Mutations in a nanobody against a Bradyrhizobium zinc-finger protein

The nanobody covered a surface made of a cysteine-bearing loop, its flanking strands and an adjacent helical face rich in charged side chains. The target was a transcription factor zinc-finger domain-containing protein from an unclassified Bradyrhizobium, possibly just one domain of it.

Target: MFAEMRGRRNMANLKPISCPLCGAEAQDITVATFDGRTICCGFCGDYDVSGTVFEAGLLDRLDRRRRLDALERAKGSAPSGKRPMITSHDL

Starting nanobody: QVQLAESGGGLVQPGGSLRLSCSASGGISSLADGGWYRQAPGKQRELVASITSGWFPNTNYADSVKGRFTISRDNVEKRVYLEMNNLKPEDTAVYYCNAFYALVDYWGQGTQVTVSS

Predicted starting complex, target first:
Amino acid sequence: MFAEMRGRRNMANLKPISCPLCGAEAQDITVATFDGRTICCGFCGDYDVSGTVFEAGLLDRLDRRRRLDALERAKGSAPSGKRPMITSHDL
Amino acid sequence: QVQLAESGGGLVQPGGSLRLSCSASGGISSLADGGWYRQAPGKQRELVASITSGWFPNTNYADSVKGRFTISRDNVEKRVYLEMNNLKPEDTAVYYCNAFYALVDYWGQGTQVTVSS
Repeated sequence: MFAEMRGRRNMANLKPISCPLCGAEAQDITVATFDGRTICCGFCGDYDVSGTVFEAGLLDRLDRRRRLDALERAKGSAPSGKRPMITSHDL
Repeated sequence: QVQLAESGGGLVQPGGSLRLSCSASGGISSLADGGWYRQAPGKQRELVASITSGWFPNTNYADSVKGRFTISRDNVEKRVYLEMNNLKPEDTAVYYCNAFYALVDYWGQGTQVTVSS
């Protein structure tokens, strides 16, 4: 368990959101020191979105197929045991 | 189970306006990506307009409807709307609403729009 994630969850308000990939109810569990977003979704799994992708609104410009393809690419490059992170390289 | 229902179709003269509405029921906890598609006789179904549900919602339109049609969403009522202005005979089609939710595309039954003198 990473301290940043435990700290955020331990101090967290529940922050419900629509999953930016599939629209289902999800949770934003982003820790205060991360400039991207960390999303917990029962359908897409847990994933990070880089600060660059989030701030520029790049996911919202993609249709659903391309958003899901981006997640698959991020999964393919994720280190073992770590959440995938969607970066501009994955778009 | 999730069900989508369209309303607001009908017969209208060229230059007229209609407002289509799509409501969702059955297990959707939030409105997802919404869209309107249409299919004219003898043609393939085509995208008319879409709206995303993400952090910064974005709209897209088919070139043939830009400036005349507006998609919008009501997240409280879980409805998606298509306001159609300056209607043309070429807009005659069955209009279907679509929602993408929890990795599944859902479709309505369709509503007929007929633009004729």

Numbering is sequential along each chain, not by an antibody scheme. All structures, and every verdict on whether binding rose, fell or held, were computed rather than measured.

At the start, the binder's CDR1 lay against target Ser18 and Gly23 and reached Arg67. CDR2 covered a largely hydrophobic patch around target Phe54, while CDR3 met target Cys22, Phe43 and Arg64. Each mutant was compared with the baseline, the best design up to that point.

1. Following T52I/F56H/L103I/D105Y, predicted affinity decreased sharply. No reliable pose emerged. Binder Asp105 had formed a salt bridge with target Arg64, which tyrosine cannot replace, and binder Phe56 and Leu103 had supplied hydrophobic packing, but the loss could not be assigned to one mutation.

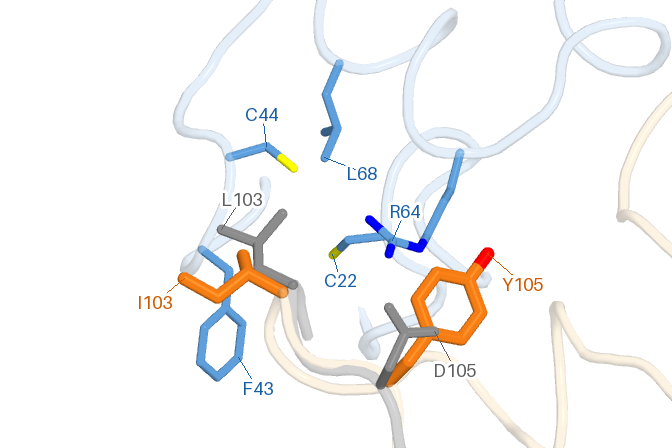
L103I and D105Y, overlaid on the baseline pose near target Phe43, Arg64 and Leu68, with old side chains gray, new ones orange and target residues blue. Throughout, dashed lines are the polar contacts of just the one model drawn; the text goes by what most predictions agree on, which may be fewer bonds.

2. With A102T, the complex was expected to form less readily. In CDR3, threonine kept alanine's backbone hydrogen bond to target Cys22 and its packing on Phe43, and also reached Ala24. These contacts did not explain the decline.

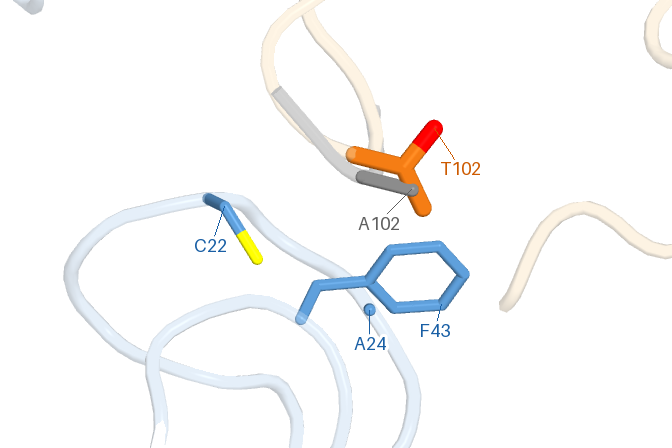
A102T beside target Cys22, Ala24 and Phe43.

3. Upon F56D/F100Y/Y101I/D105N, the modelled complex formed far less readily. The binder could not be placed with confidence. The mutations put a charge where a ring had lain on target Phe54, neutralized a partner of target Arg64 and altered the CDR3 aromatics over the cysteine loop; any of these may have contributed.

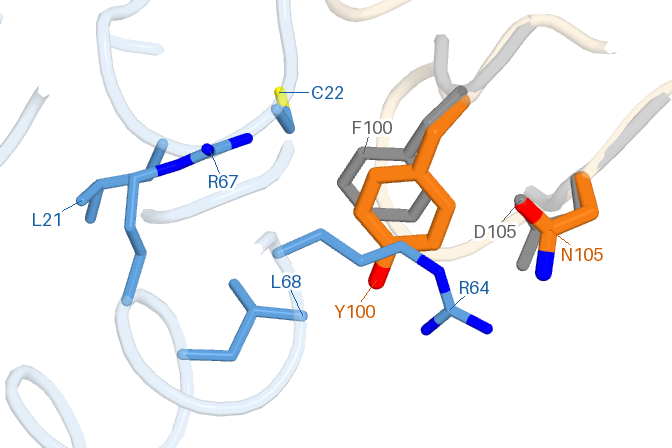
F100Y and D105N, overlaid on the baseline pose near target Cys22 and Arg64.

4. The W55F mutant's predicted affinity was lower than the baseline's. In CDR2, Trp55 had spread across target Pro20, Arg37, Ile39, Val49 and Phe54, whereas phenylalanine kept only the backbone hydrogen bond to target Asp60. Binder Ser30 and Ala32 also lost contact with target Gly23, suggesting that the smaller ring seated the binder differently in this background.

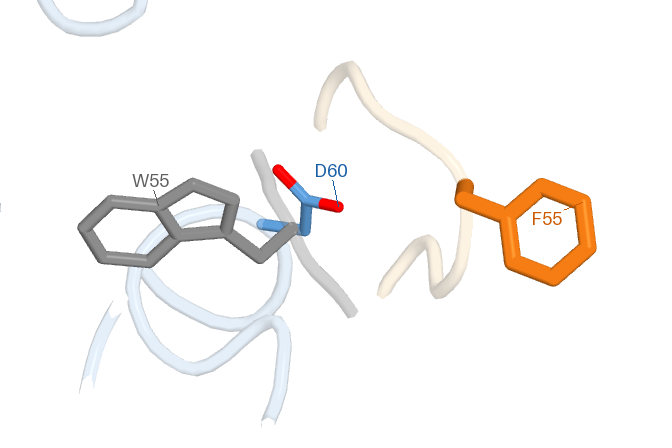
W55F near target Asp60, with the previous binder overlaid on the new pose.

5. After D33Q/G54T/F100W/L103P, computed affinity dropped steeply. The pose was too uncertain to read. Glutamine could not keep binder Asp33's salt bridge to target Arg67, and proline would constrain CDR3, but neither change was tested alone.

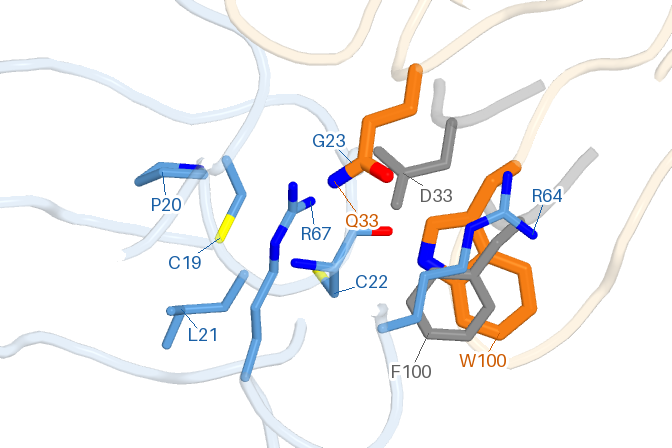
F100W and D33Q near target Cys22, Arg64 and Arg67.

6. With S30R/W55F/F56Y/L103I, the complex was predicted to form less readily. Binder Arg30 still bonded to target Ser18 but no longer to Gly23. On the target's hydrophobic patches, binder Phe55 lost Ile39 and Val49, Tyr56 lost Phe54, and Ile103 lost Phe43 and Leu68. This general thinning of the packing plausibly accounted for the decline.

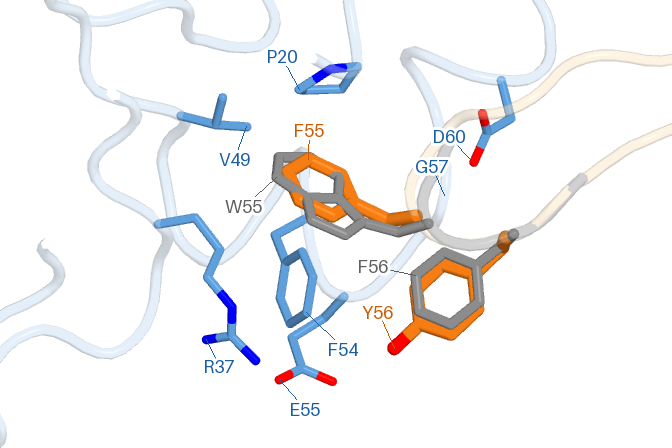
W55F and F56Y near target Pro20, Arg37, Phe54 and Gly57.

7. Upon L103I alone, the modelled complex formed much less readily. Leucine had rested on target Cys22, Phe43 and Leu68, while its isomer gave no dependable pose. Branching next to the backbone may suit this part of CDR3 poorly, although the previous mutant carried the same mutation at a smaller cost.

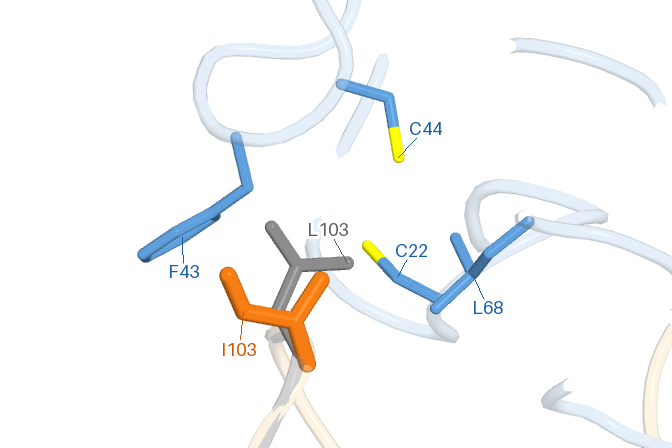
L103I beside target Cys22, Phe43 and Leu68.

8. The F56Y mutant's predicted affinity was higher, and it became the baseline. Like phenylalanine, this CDR2 tyrosine lay on target Phe54 and Gly57 and made a backbone hydrogen bond to Asp60. Its hydroxyl might suit the polar edge of the patch, but no new bond accounted for the gain.

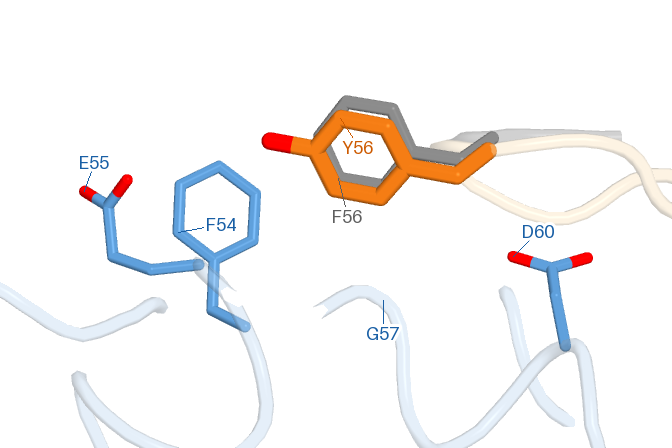
F56Y beside target Phe54, Glu55, Gly57 and Asp60.

9. Following A32G/W55F/N58I/A102T, predicted affinity increased, and all four mutations were carried forward. Binder Gly32 only grazed target Gly23, where alanine had packed, while binder Ser29 and Ser30 gained hydrogen bonds to target Glu25 and Ala24, respectively. Removing the methyl group may have let CDR1 settle along that strand.

Binder Ile58 extended its packing from target Asp60 to Arg61, and Phe55 kept the tryptophan's contacts except target Val49. Binder Thr102 matched alanine's contacts, while Asp105 lost its packing on target Arg64. W55F and A102T had each been unfavorable alone, so their effects either depended on context or were outweighed here.

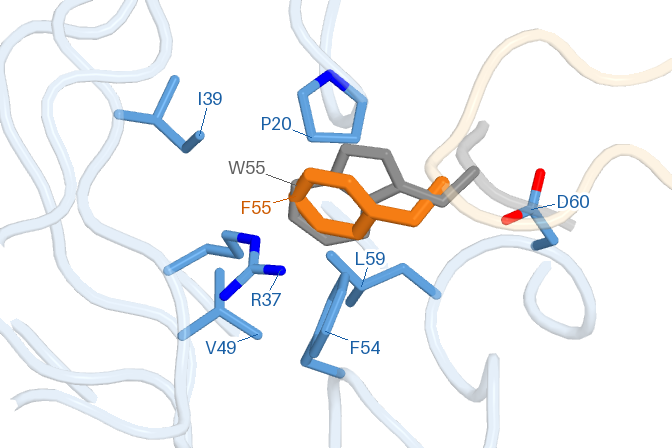
W55F among target Pro20, Arg37, Ile39, Val49 and Phe54.

10. With D33E, the complex was expected to form far less readily. Glutamate preserved the salt bridges that aspartate by now made to target Arg64 and Arg67, and binder Phe55 regained target Val49. However, binder Ser30 lost its hold on target Ala24 and its packing on Glu25. The extra methylene probably displaced CDR1 even though the charge still matched.

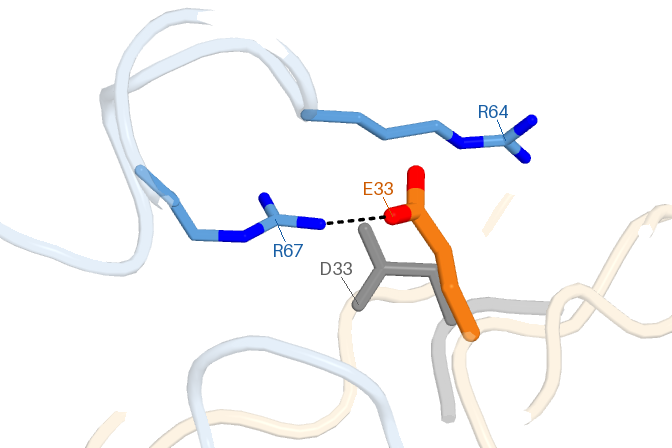
D33E with target Arg64 and Arg67.

11. Upon G32S, the modelled complex formed much less readily. Serine packed on target Gly23, but binder Ser30 lost its hydrogen bonds to the target backbone at Gly23 and Ala24. Even a small side chain seemed to act as a spacer, holding CDR1 off the strand.

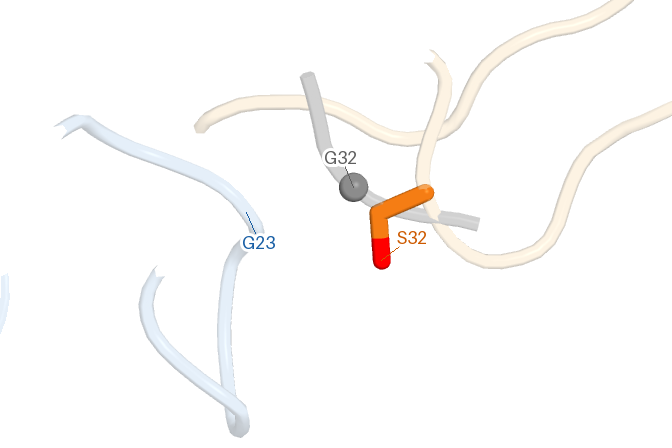
G32S beside target Gly23.

12. The I28L/S29T/S30K/Y101S mutant's predicted affinity was far lower than the baseline's. No trustworthy arrangement was found. Binder Ser29, Ser30 and Tyr101 had all hydrogen-bonded to target Glu25, with Ser30 also engaging Ser18, Gly23 and Ala24, so the mutations may jointly have dismantled this network.

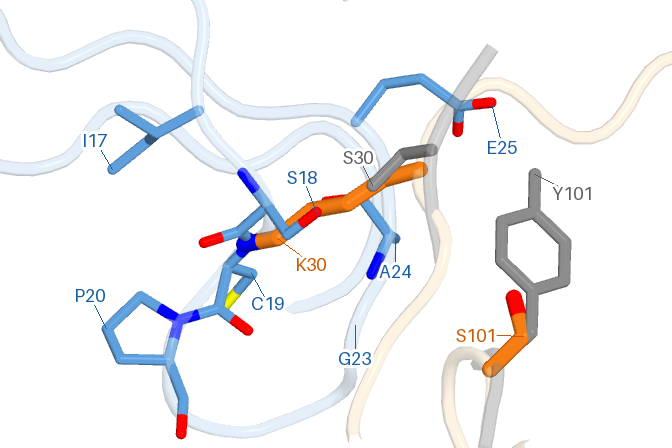
S30K and Y101S, overlaid on the baseline pose near target Ser18, Gly23, Ala24 and Glu25.

13. After L103G, computed affinity increased, making this mutant the baseline. Glycine gave up leucine's packing on target Cys22, Phe43 and Leu68 and instead formed a backbone-to-backbone hydrogen bond with Cys22. Its flexibility probably let CDR3 adopt the necessary shape, which a branched isoleucine would resist.

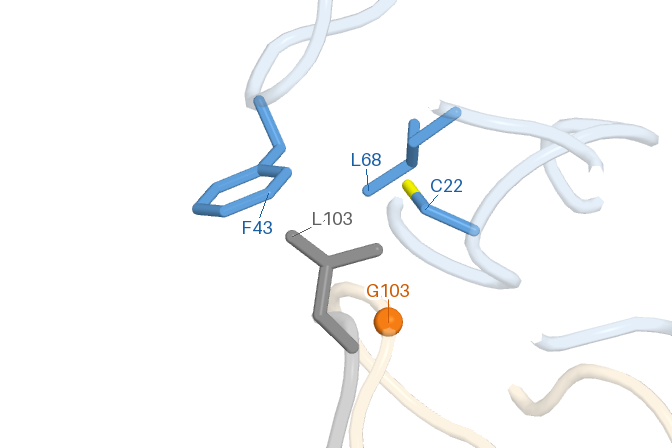
L103G near target Cys22, Phe43 and Leu68.

14. With T102L, the complex was predicted to form far less readily. Threonine had packed on target Phe43 while bonding to the Cys22 backbone; leucine left the pose unresolved. The site had accommodated alanine and threonine, so leucine may simply have been too large.

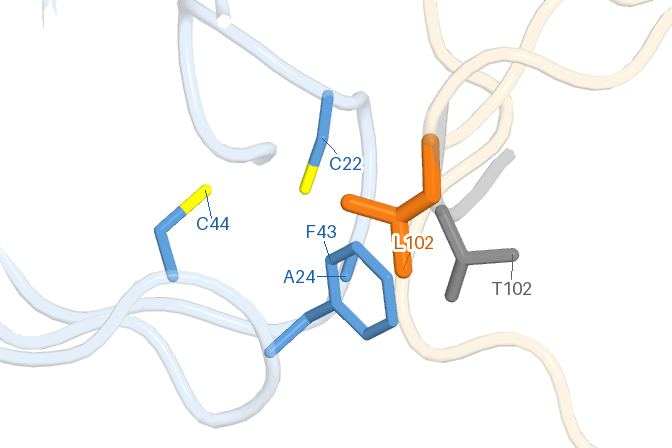
T102L, overlaid on the baseline pose near target Cys22, Ala24 and Phe43.

15. Upon L31M/D33S/Y101S/D105S, the modelled complex formed much less readily. Its geometry was uncertain. The serines removed the binder's acidic partners for target Arg67 and Arg64, along with the ring on target Ala24 and Glu25. These were likely costs, though they could not be separated.

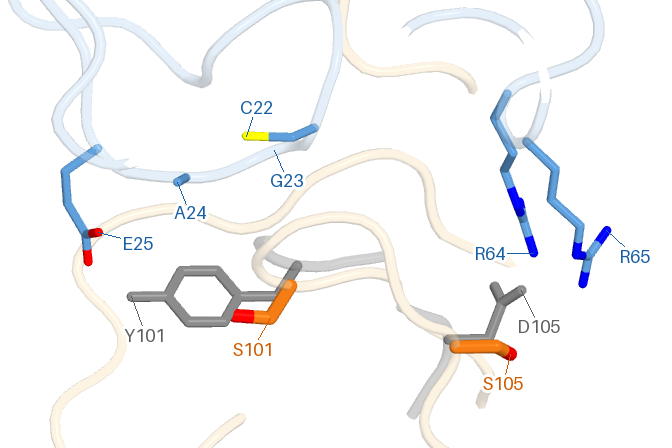
D105S and Y101S, overlaid on the baseline pose near target Ala24, Glu25 and Arg64.

16. The G32Y/Y56G/I58G/Y101L mutant's predicted affinity was much lower. No convincing pose resulted. The mutations added bulk beside target Gly23, stripped CDR2 of side chains lying on the target helix and removed the hydroxyl available to target Glu25. Their individual effects remained unknown.

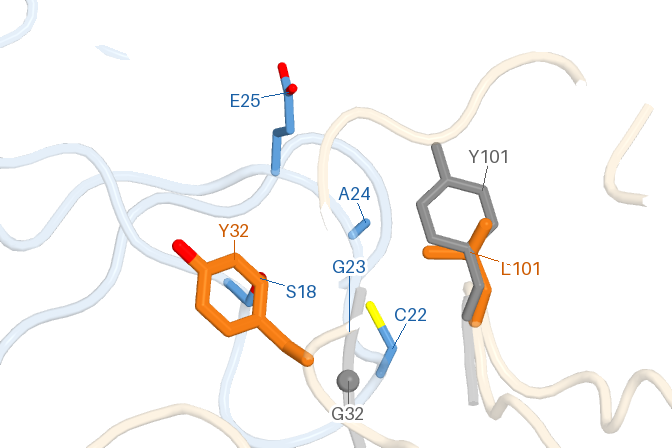
Y101L and G32Y near target Ser18, Gly23, Ala24 and Glu25.

17. Following G32H, predicted affinity fell sharply. Histidine packed along the target from Pro20 to Gly23, binder Ser29 found a bond to target Gly23, and binder Phe55 reached target Leu59. Yet binder Ser29 lost its backbone bond to target Glu25, and Ser30 let go of target Ala24. As with serine, filling position 32 apparently pushed CDR1 out of place.

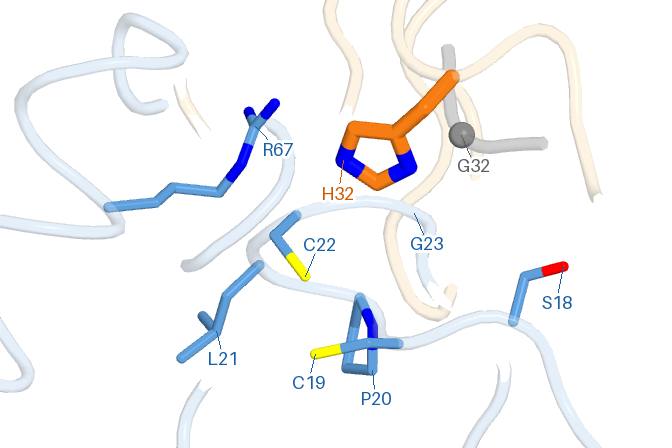
G32H beside target Pro20, Leu21, Cys22 and Gly23.

The best design was the thirteenth mutant, carrying A32G/W55F/F56Y/N58I/A102T/L103G. It had a confidently modelled interface and was predicted to bind far better than the starting nanobody.

Final nanobody: QVQLAESGGGLVQPGGSLRLSCSASGGISSLGDGGWYRQAPGKQRELVASITSGFYPITNYADSVKGRFTISRDNVEKRVYLEMNNLKPEDTAVYYCNAFYTGVDYWGQGTQVTVSS

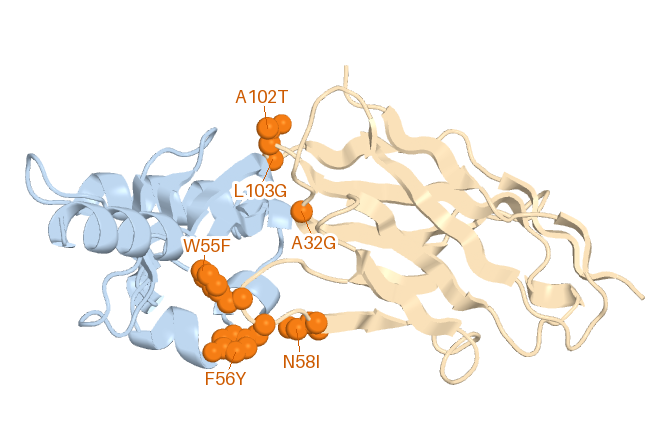
The final complex, with the target pale blue, the binder pale orange and side chains that differ from the start as orange spheres.

Overall, the predictions favored a binder whose backbone lay close to the target's cysteine loop and the following strand. That meant glycine at binder positions 32 and 103, a small residue at 102 bonding to target Cys22, and binder Ser29, Ser30 and Tyr101 engaging target Ala24 and Glu25. Binder Phe100 packed between target Cys22 and Arg64, while aspartates at 33 and 105 paired with target Arg67 and Arg64. In CDR2, the favored design had an aromatic ring at 55 over target Pro20, Ile39 and Phe54, tyrosine at 56 and isoleucine at 58, with backbone bonds to target Asp60. The models argued against adding a side chain back at 32, lengthening the acid at 33, or placing leucine at 102 or isoleucine at 103. Extra packing was not favored when it came at the expense of CDR1's hydrogen bonds to the target backbone.